Side-chain replacements in a minibinder against an IS200-like transposase

How can a binder cover a patch of oily side chains while accommodating the polar and charged groups among them? This largely helical site on a transposase IS200-like domain-containing protein from Bacillota poses that problem, mixing methionine, leucine and aromatic rings with glutamine, lysine and arginine.

Target sequence: MPRKKKIWYPGAMYHIMCRGNHRQNIFWDDADRQFYLMTLLQVKQLYPFFLYSYCLMDNHVHLQVETTDFEISKIMQRINKAYAVYFNEKYNFVGHLFQGRFQWELIDKDSYNLELSRYIHLNPVRAEIIKDPLDYHWSSYSAYILGTQENLVDTTKILEYFSEPKREKYKRFVEGNEVPGTDKLLLSP

Starting binder, 94 residues: FNPVYDRAYLALIEALRKRGDLSIDEIDDKVFRFITFVFAVAQELEKEGFRLVEAYQITDGDNATLVAPSERGGERVTVMADARTGAQTVRRER

Co-folded model of the target and the binder:
């Protein structure tokens, strides 16, 4: 449970982070990452929300979410419970997979949404896992650049910041020269 | 992302909603069991070169059978499982 009071209302937008207990890896192979994404889609269908971006790192997850009729804690509880049950059954894991509840930061300015999407999509580059963010298969970046994942990732709100050709302009925005302090306008993880 | 997964669980969700007697939490639990089965079968069969073709659930009262046809070239196998116990049967198509 976060220490600050959780703020929720329909249409609230969040940067969500979930981390493994003791910073342990929560994904042990790519099938685990695939199952987590299937869980996101299942929960999205039953408890609708917009997913603007995501990145599945080895020991933590970043999500950019806008809620509608369901409270963010309900959504995240279902995602994390479903994945933890899968993980425990697959690996005979005992204990808490995730470190407490999810961490969250409310996004109350539209400009922060654009910059947050860049931050999330560049996370594997900043972690030095890959050089080209499009090479990281476990983020939403391909939804923006290649038009993939249309049932899972809602790209319209972010792409509307750009005139045509939107996808090319978004790509240049994310992959252009790394601006010193690129996340100065974004909420810290 | 294999589009078979998306079609299969969306179809199951719609079928369960149409019953009208299930809460969202009950639908969620049933769909989770189904998806877990489909995913496990698909992962095992992919190691042998099979591709999941379809997935669905057959319901008979309170009992459900999970069904996952898969193919490799001209060869087709179907894995069936009891939704409650997980007991599996594999059938080859001729």
């Amino acid at each position: 449970m976060p220490r600050k009071k959780k703020i929720w209302y329909p249409g609230a937008m969040y940067h969500i982070m979930c981390r493994g207990n003791h910073r342990q890896n929560i994904f042990w192979d790519d099938a685990d990452r695939q199952f987590y994404l299937m869980t996101l889609l299942q929960v999205k269908q039953l408890y609708p929300f917009f997913l603007y971006s995501y990145c599945l790192m080895d020991n933590h997850v970043h999500l950019q979410v806008e809620t509608t009729d369901f409270e963010i804690s309900k959504i995240m509880q279902r995602i994390n419970k479903a994945y933890a049950v899968y993980f425990n059954e697959k690996y005979n894991f005992v204990g808490h997979l995730f470190q407490g509840r999810f961490q969250w930061e409310l996004i109350d300015k539209d400009s922060y949404n654009l910059e947050l999407s860049r931050y999330i999509h560049l996370n594997p580059v900043r972690a030095e896992i890959i050089k080209d963010p499009l090479d990281y298969h476990w983020s939403s970046y391909s939804a923006y650049i290649l038009g993939t994942q249309e049932n899972l990732v809602d790209t319209t709100k972010i792409l509307e910041y750009f005139s045509e050709p939107k996808r090319e302009k978004y790509k240049r925005f994310v992959e252009g020269n790394e601006v010193p302090g690129t996340d100065k306008l974004l909420l810290s993880p | 992302f294999n589009p078979v997964y998306d079609r299969a669980y969306l179809a199951l969700i719609e079928a369960l909603r149409k019953r009208g007697d299930l809460s969202i939490d009950e639908i969620d639990d049933k769909v989770f069991r189904f998806i877990t089965f489909v995913f496990a079968v698909a992962q095992e069969l992919e190691k042998e070169g099979f591709r999941l073709v379809e997935a669905y659930q057959i319901t008979d009262g309170d009992n459900a059978t999970l069904v996952a046809p898969s193919e490799r070239g001209g060869e087709r196998v179907t894995v069936m499982a009891d939704a409650r116990t997980g007991a599996q049967t594999v059938r080859r198509e001729r």

Computation supplies every structure here and every verdict on whether binding strengthens, weakens or holds; nothing is measured. Each design makes replacements in the working design, the best binder so far, and is ranked against it.

1. What follows from changing isoleucine 24 to serine and valine 31 to asparagine in the binder's second helix, where the first packs against target Tyr47 and Phe70 and the second against Gln42? The design ranks far worse. No reliable binding arrangement emerges, possibly because polar groups replace two nonpolar contacts.

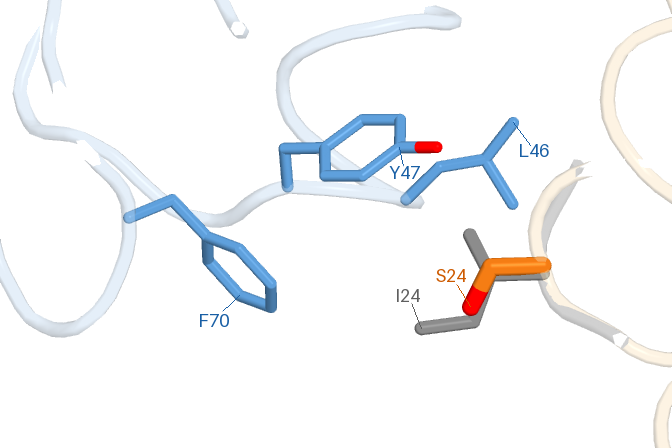
Isoleucine 24 to serine near target Leu46, Tyr47 and Phe70, with the old side chain gray, the new orange and the target's residues blue. These views use one predicted model apiece and draw its polar contacts as dashes; some don't hold up in repeat predictions, and the text doesn't count them.

2. Binder Ile27 grazes target Leu46, and binder Val31 rests on target Gln42. How do isoleucine 27 to tyrosine and valine 31 to alanine fare? They rank worse, and the binder's placement becomes uncertain. Either added bulk or lost packing could be responsible.

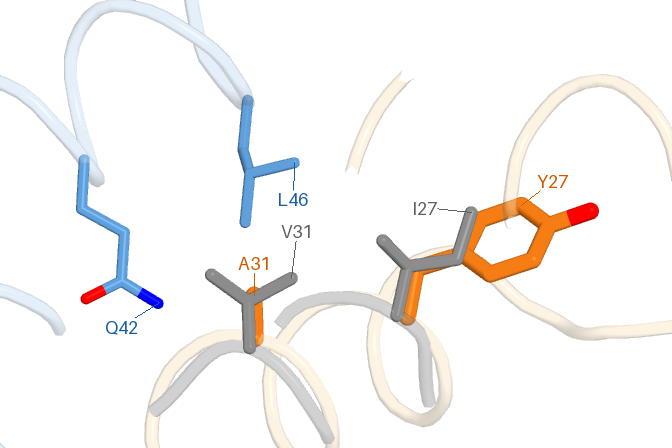
Valine 31 to alanine and isoleucine 27 to tyrosine, with target Gln42 and Leu46.

3. Binder Asp28, in the second helix, hydrogen-bonds to target Gln42, touches Leu46 and forms a salt bridge with Arg78. What does aspartate 28 to serine do? It ranks far better and gives the new working design. Serine meets target Tyr47 and hydrogen-bonds to Arg78, while binder Asp29 takes over the salt bridge. A neutral residue may avoid the cost of stripping water from a charge beside leucine.

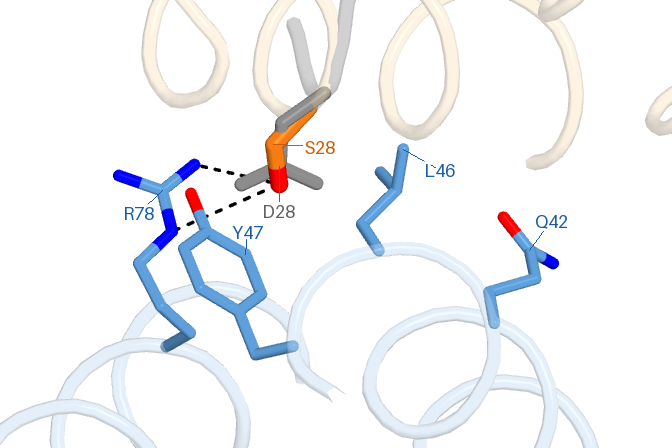
Aspartate 28 to serine among target Gln42, Leu46, Tyr47 and Arg78.

4. Binder Tyr5, in the first helix, lies on target Met38; binder Phe39, in the second, spans target Ala31, Gln34, Phe35, Met38 and Tyr86. What of tyrosine 5 to isoleucine with phenylalanine 39 to valine? The pair ranks worse. Isoleucine retains its partner, but valine reaches only Phe35 and Met38, suggesting that it underfills this patch.

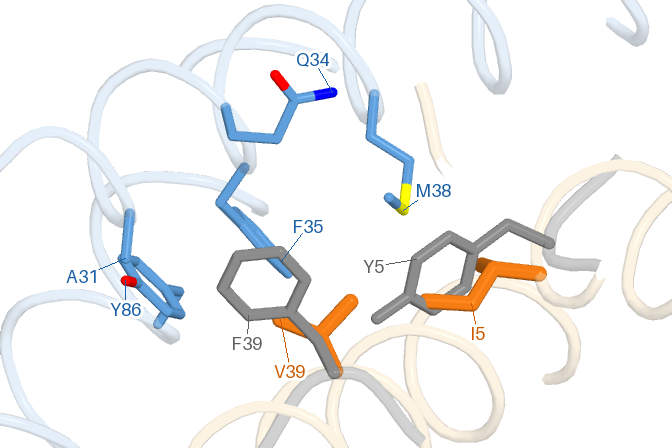
Phenylalanine 39 to valine and tyrosine 5 to isoleucine, with target Phe35, Met38 and Tyr86.

5. Binder Ile13 touches target Leu46, while binder Asp25 hydrogen-bonds to target Tyr47 and pairs with Lys74. Where do isoleucine 13 to asparagine and aspartate 25 to glutamate leave the design? It ranks far worse, with no dependable placement. Lost hydrophobic cover or an overlong acidic side chain might explain this.

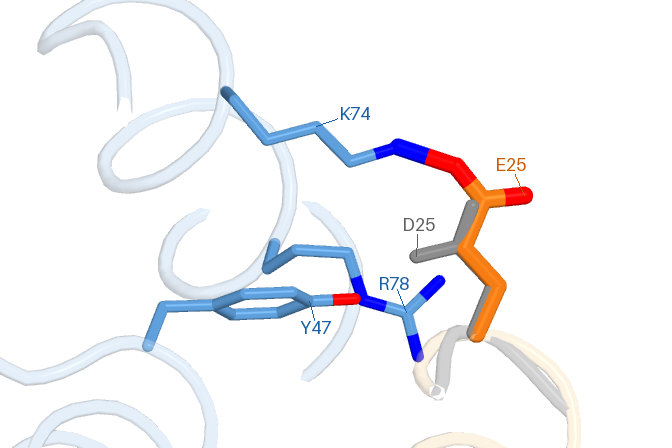
Aspartate 25 to glutamate beside target Tyr47, Lys74 and Arg78.

6. At the binder's tip, Phe1 contacts target Leu37 and Leu152; its first-helix Tyr9 contacts target Leu41, Gln42 and Gln45. What comes of phenylalanine 1 to leucine and tyrosine 9 to alanine? The result ranks better, and both carry forward. Leucine keeps Leu37 and alanine keeps Gln42. Binder Asp6 gains packing on target Leu41 and a hydrogen bond to Asn151, and binder Asp29 adds a salt bridge to target Lys81. Smaller side chains may let their neighbors settle in.

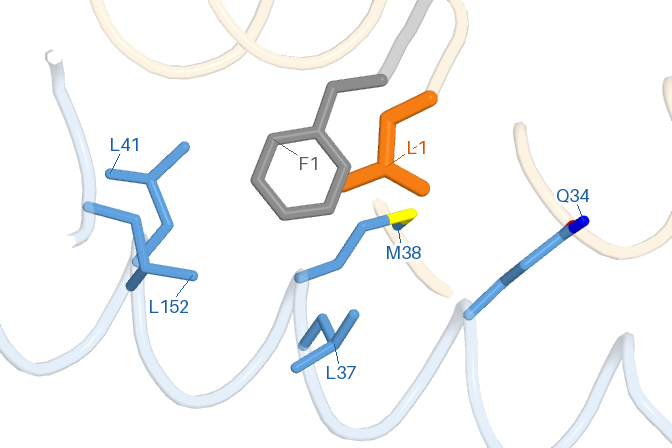
Phenylalanine 1 to leucine near target Leu37 and Leu152.

7. Binder Ser28 meets target Tyr47 and Arg78, and binder Phe39 covers the patch around target Phe35. How does serine 28 to methionine with phenylalanine 39 to tyrosine compare? This design ranks worse. Methionine adds packing on target Val43 and Leu46, and tyrosine hydrogen-bonds to the backbone of target Ala31. Losing hydrogen bonds to target Arg78 and Asn151 and the Lys81 salt bridge may outweigh those gains.

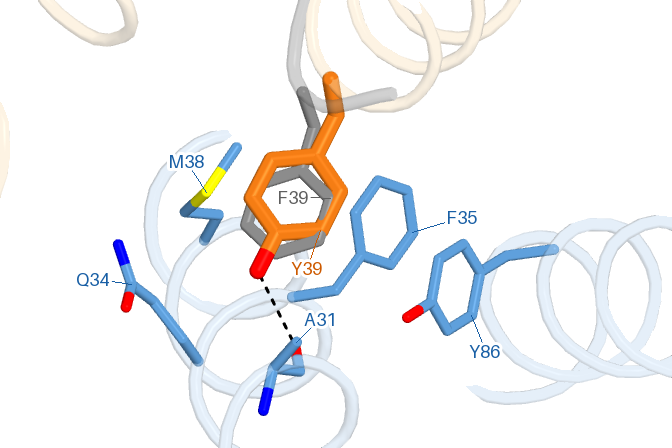
Phenylalanine 39 to tyrosine against target Ala31, Phe35 and Tyr86.

8. Binder Leu1 touches target Leu37, whereas binder Arg17 only brushes target Gln45 and Leu46. What happens with leucine 1 to histidine and arginine 17 to tryptophan? The ranking is far worse. The complex cannot be modelled with confidence, so contacts offer no explanation.

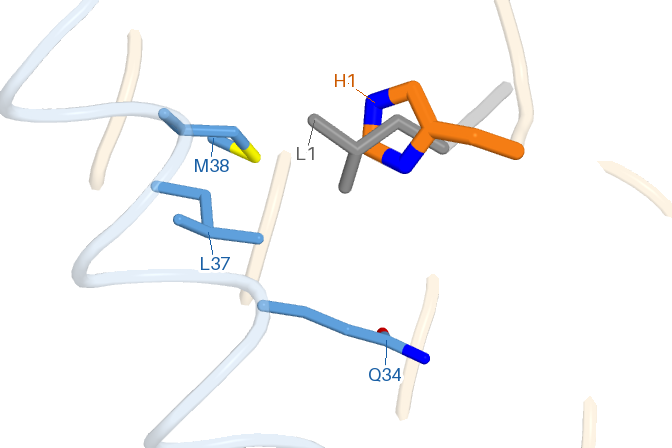
Leucine 1 to histidine, overlaid on the earlier pose near target Gln34, Leu37 and Met38.

9. Binder Arg17 skims target Gln45 and Leu46, and binder Asp29 pairs with target Arg78 and Lys81. What is the effect of arginine 17 to valine plus aspartate 29 to serine? Together they rank far worse. Neither new residue holds a lasting contact. The lost salt bridges are a plausible cause, though neither replacement is tested alone.

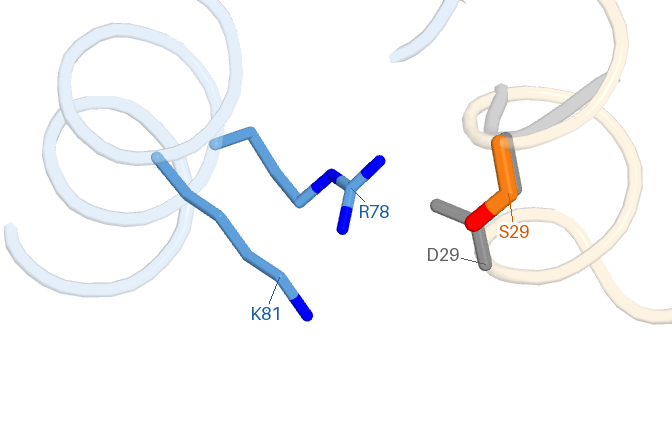
Aspartate 29 to serine opposite target Arg78 and Lys81.

10. Binder Tyr5 and Phe32 sit against target Met38 and Ala82, respectively. How do tyrosine 5 to lysine and phenylalanine 32 to threonine perform? They rank far worse and yield no trustworthy complex. Removing an aromatic ring from each helix probably sacrifices hydrophobic packing.

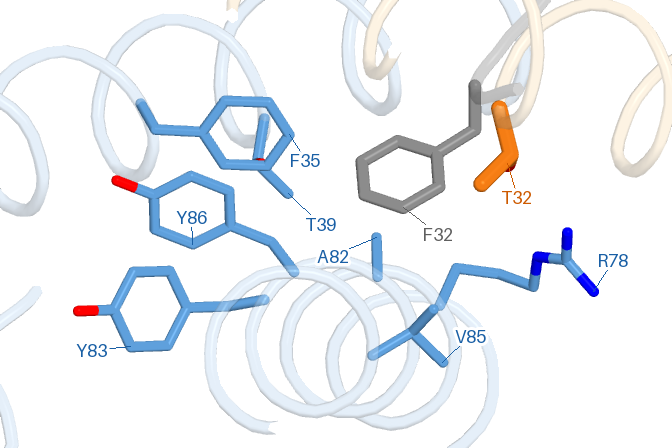
Phenylalanine 32 to threonine, overlaid on the earlier pose near target Phe35, Ala82 and Val85.

11. With binder Leu1 on target Leu37, and binder Asp25 bonded to target Tyr47 and Lys74, what do leucine 1 to methionine and aspartate 25 to tyrosine bring? A far worse ranking follows, and the binder has no clear placement. Tyrosine cannot reproduce the salt bridge, which may contribute.

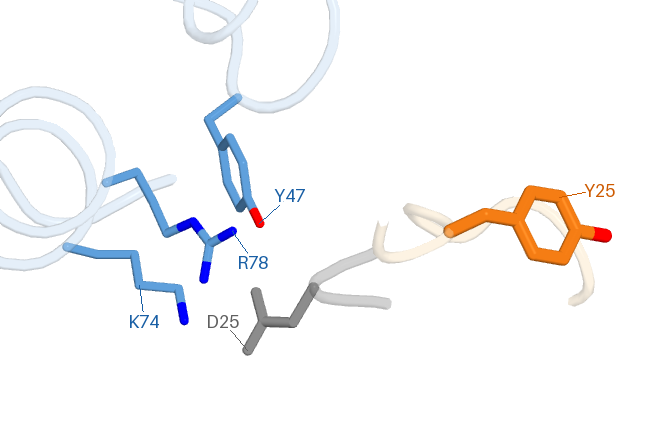
Aspartate 25 to tyrosine, overlaid on the earlier pose beside target Tyr47, Lys74 and Arg78.

12. Binder Tyr5 covers target Met38; binder Asp6 touches target Leu41 and hydrogen-bonds to Gln45 and Asn151. What about tyrosine 5 to arginine with aspartate 6 to valine? The design ranks about the same and is not kept. Arginine scarcely reaches target Gln34 and Met38, but valine packs against Met38 and Leu41, perhaps making up for the ring.

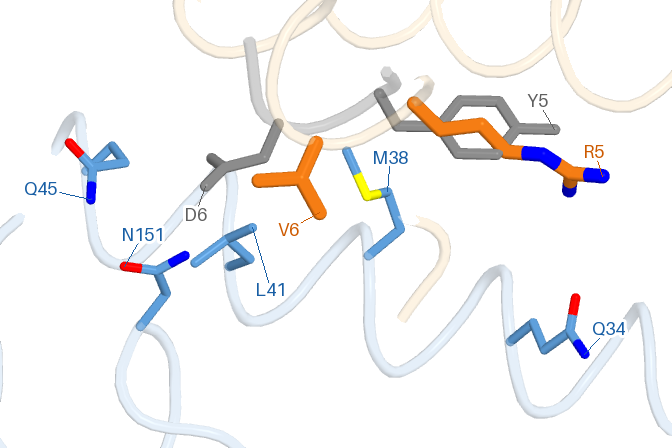
Aspartate 6 to valine and tyrosine 5 to arginine, with target Gln34, Met38 and Leu41.

13. What does tyrosine 5 to arginine do alone, replacing the ring on target Met38? It ranks far worse. The binder shifts, and arginine makes only glancing contact with Met38. Comparison with the previous design suggests that binder Val6 compensates there, and that this methionine needs nonpolar cover.

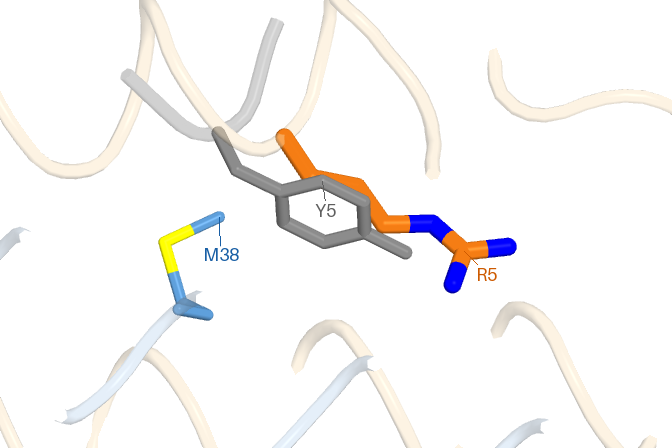
Tyrosine 5 to arginine beside target Met38.

14. Binder Asp6 contacts target Leu41, Gln45 and Asn151, and binder Ile24 contacts target Leu46 and Tyr47. How do aspartate 6 to phenylalanine and isoleucine 24 to valine rank? They come out about level, so the working design stands. Both retain those partners, and ring packing may offset the lost hydrogen bonds.

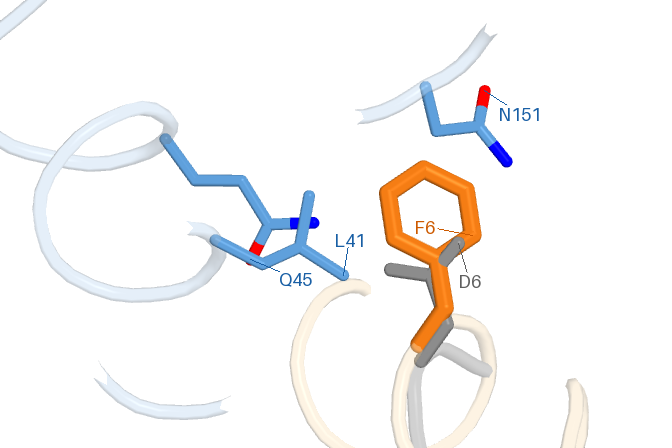
Aspartate 6 to phenylalanine among target Leu41, Gln45 and Asn151.

15. Binder Leu10 leans on target Gln45, and binder Ile24 on target Leu46 and Tyr47. What results from leucine 10 to isoleucine with isoleucine 24 to valine? The ranking is essentially unchanged, and neither is adopted. The packing persists, with an added backbone hydrogen bond between valine and target Tyr47, so similar aliphatic residues appear interchangeable here.

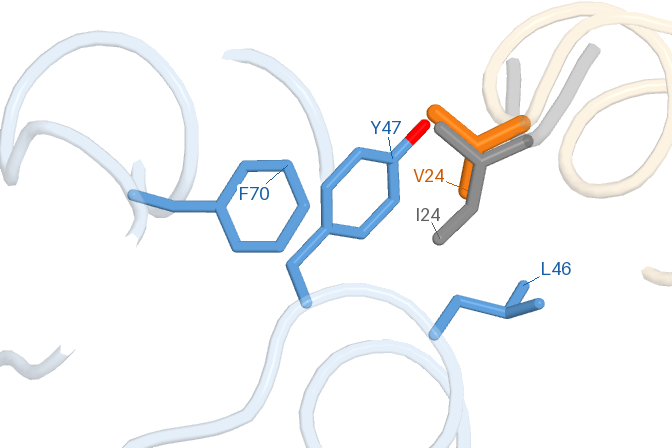
Isoleucine 24 to valine near target Leu46, Tyr47 and Phe70.

16. Binder Ser28 touches target Tyr47 and hydrogen-bonds to Arg78. Where does serine 28 to tryptophan land? It ranks about even, and serine stays. The ring spreads over target Gln42, Val43, Leu46, Tyr47 and Arg78, but binder Asp29 loses its salt bridges. There seems to be room for bulk, with added packing balancing lost charge pairing.

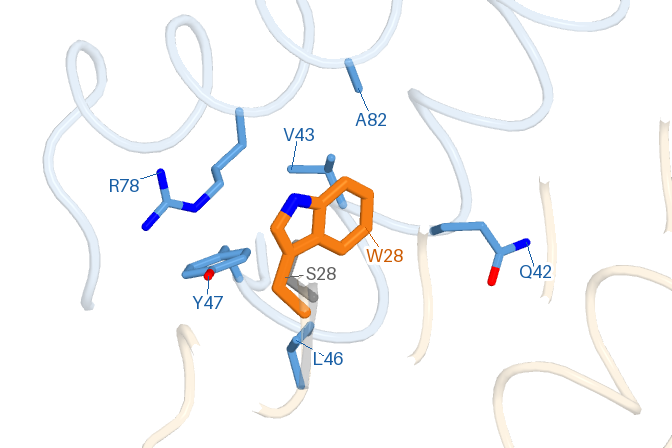
Serine 28 to tryptophan among target Gln42, Val43, Leu46, Tyr47 and Arg78.

17. Binder Ile24 meets target Leu46 and Tyr47, while binder Phe39 reaches from target Ala31 to Tyr86. What follows isoleucine 24 to tryptophan and phenylalanine 39 to methionine? The combination ranks far worse. Tryptophan gains no partners, and methionine retains only target Gln34 and Phe35. Reduced coverage there is a likely factor, though tryptophan's bulk may also matter.

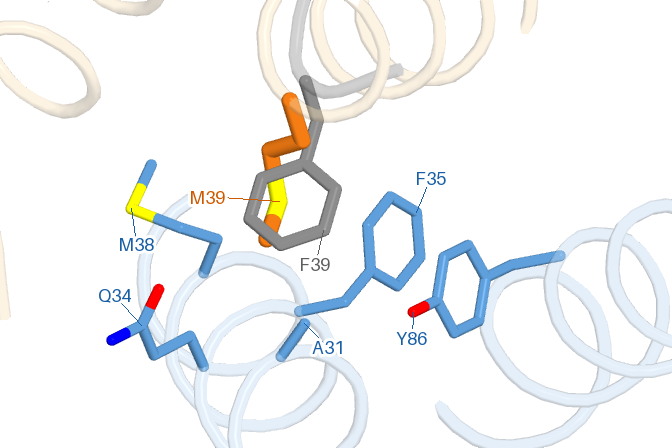
Phenylalanine 39 to methionine with target Ala31, Gln34, Phe35, Met38 and Tyr86.

18. Binder Ile35, in the second helix, packs against target Met38; binder Ala81, in the third strand, has no persistent contact. How do isoleucine 35 to leucine and alanine 81 to arginine fare? They rank better and enter the working design. Leucine stays on Met38, and arginine forms a salt bridge with target Glu89. The gain could reflect that charge pair, leucine's fit, or both.

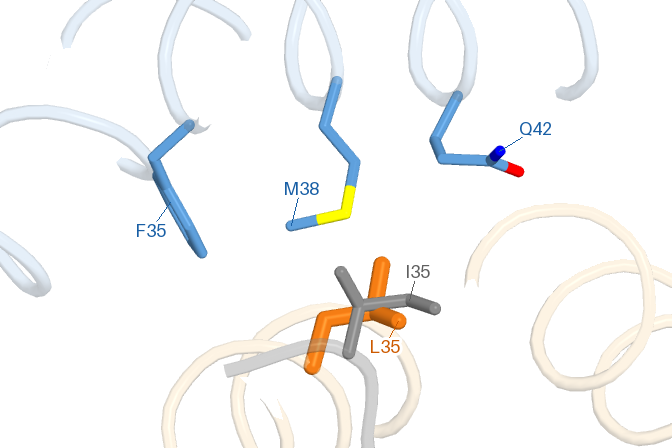
Isoleucine 35 to leucine near target Phe35, Met38 and Gln42.

Design 18 is the best overall, ranking far better than the start, with a confidently predicted interface. It carries phenylalanine 1 to leucine, tyrosine 9 to alanine, aspartate 28 to serine, isoleucine 35 to leucine and alanine 81 to arginine.

Final sequence: LNPVYDRAALALIEALRKRGDLSIDEISDKVFRFLTFVFAVAQELEKEGFRLVEAYQITDGDNATLVAPSERGGERVTVMRDARTGAQTVRRER

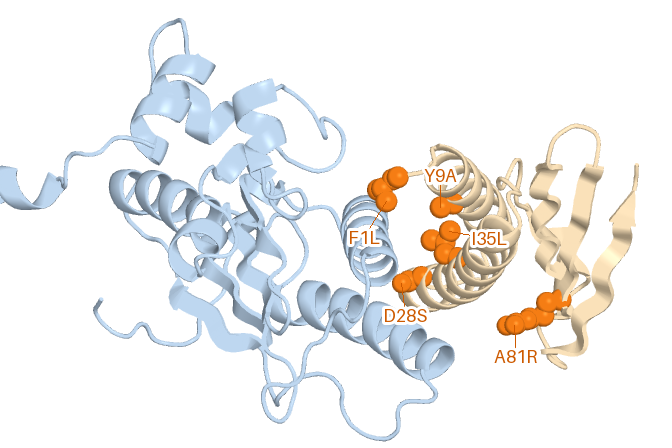
The final complex, with the target pale blue, the binder pale orange and side chains that differ from the start as orange spheres.

The predictions favor a nonpolar core on the binder's two helices: Phe39 on the patch around target Phe35, Phe32 against target Ala82, Tyr5 and Leu35 over target Met38, and aliphatic residues at 13 and 24 beside target Leu46. Around it they favor complementary charges, with binder Asp25 facing target Lys74, binder Asp29 facing target Arg78 and Lys81, and binder Arg81 facing target Glu89. Most of these preferences are inferred from paired replacements.

The clearest single preference is for neutral serine over aspartate at binder position 28, where tryptophan does about as well as serine. Binder Leu1 and Ala9 are favored together, and position 6 tolerates hydrophobic residues. For predicted binding, avoid uncovering target Met38, removing the binder's rings at 32 and 39, putting polar groups at its aliphatic contacts, or disturbing its aspartates at 25 and 29.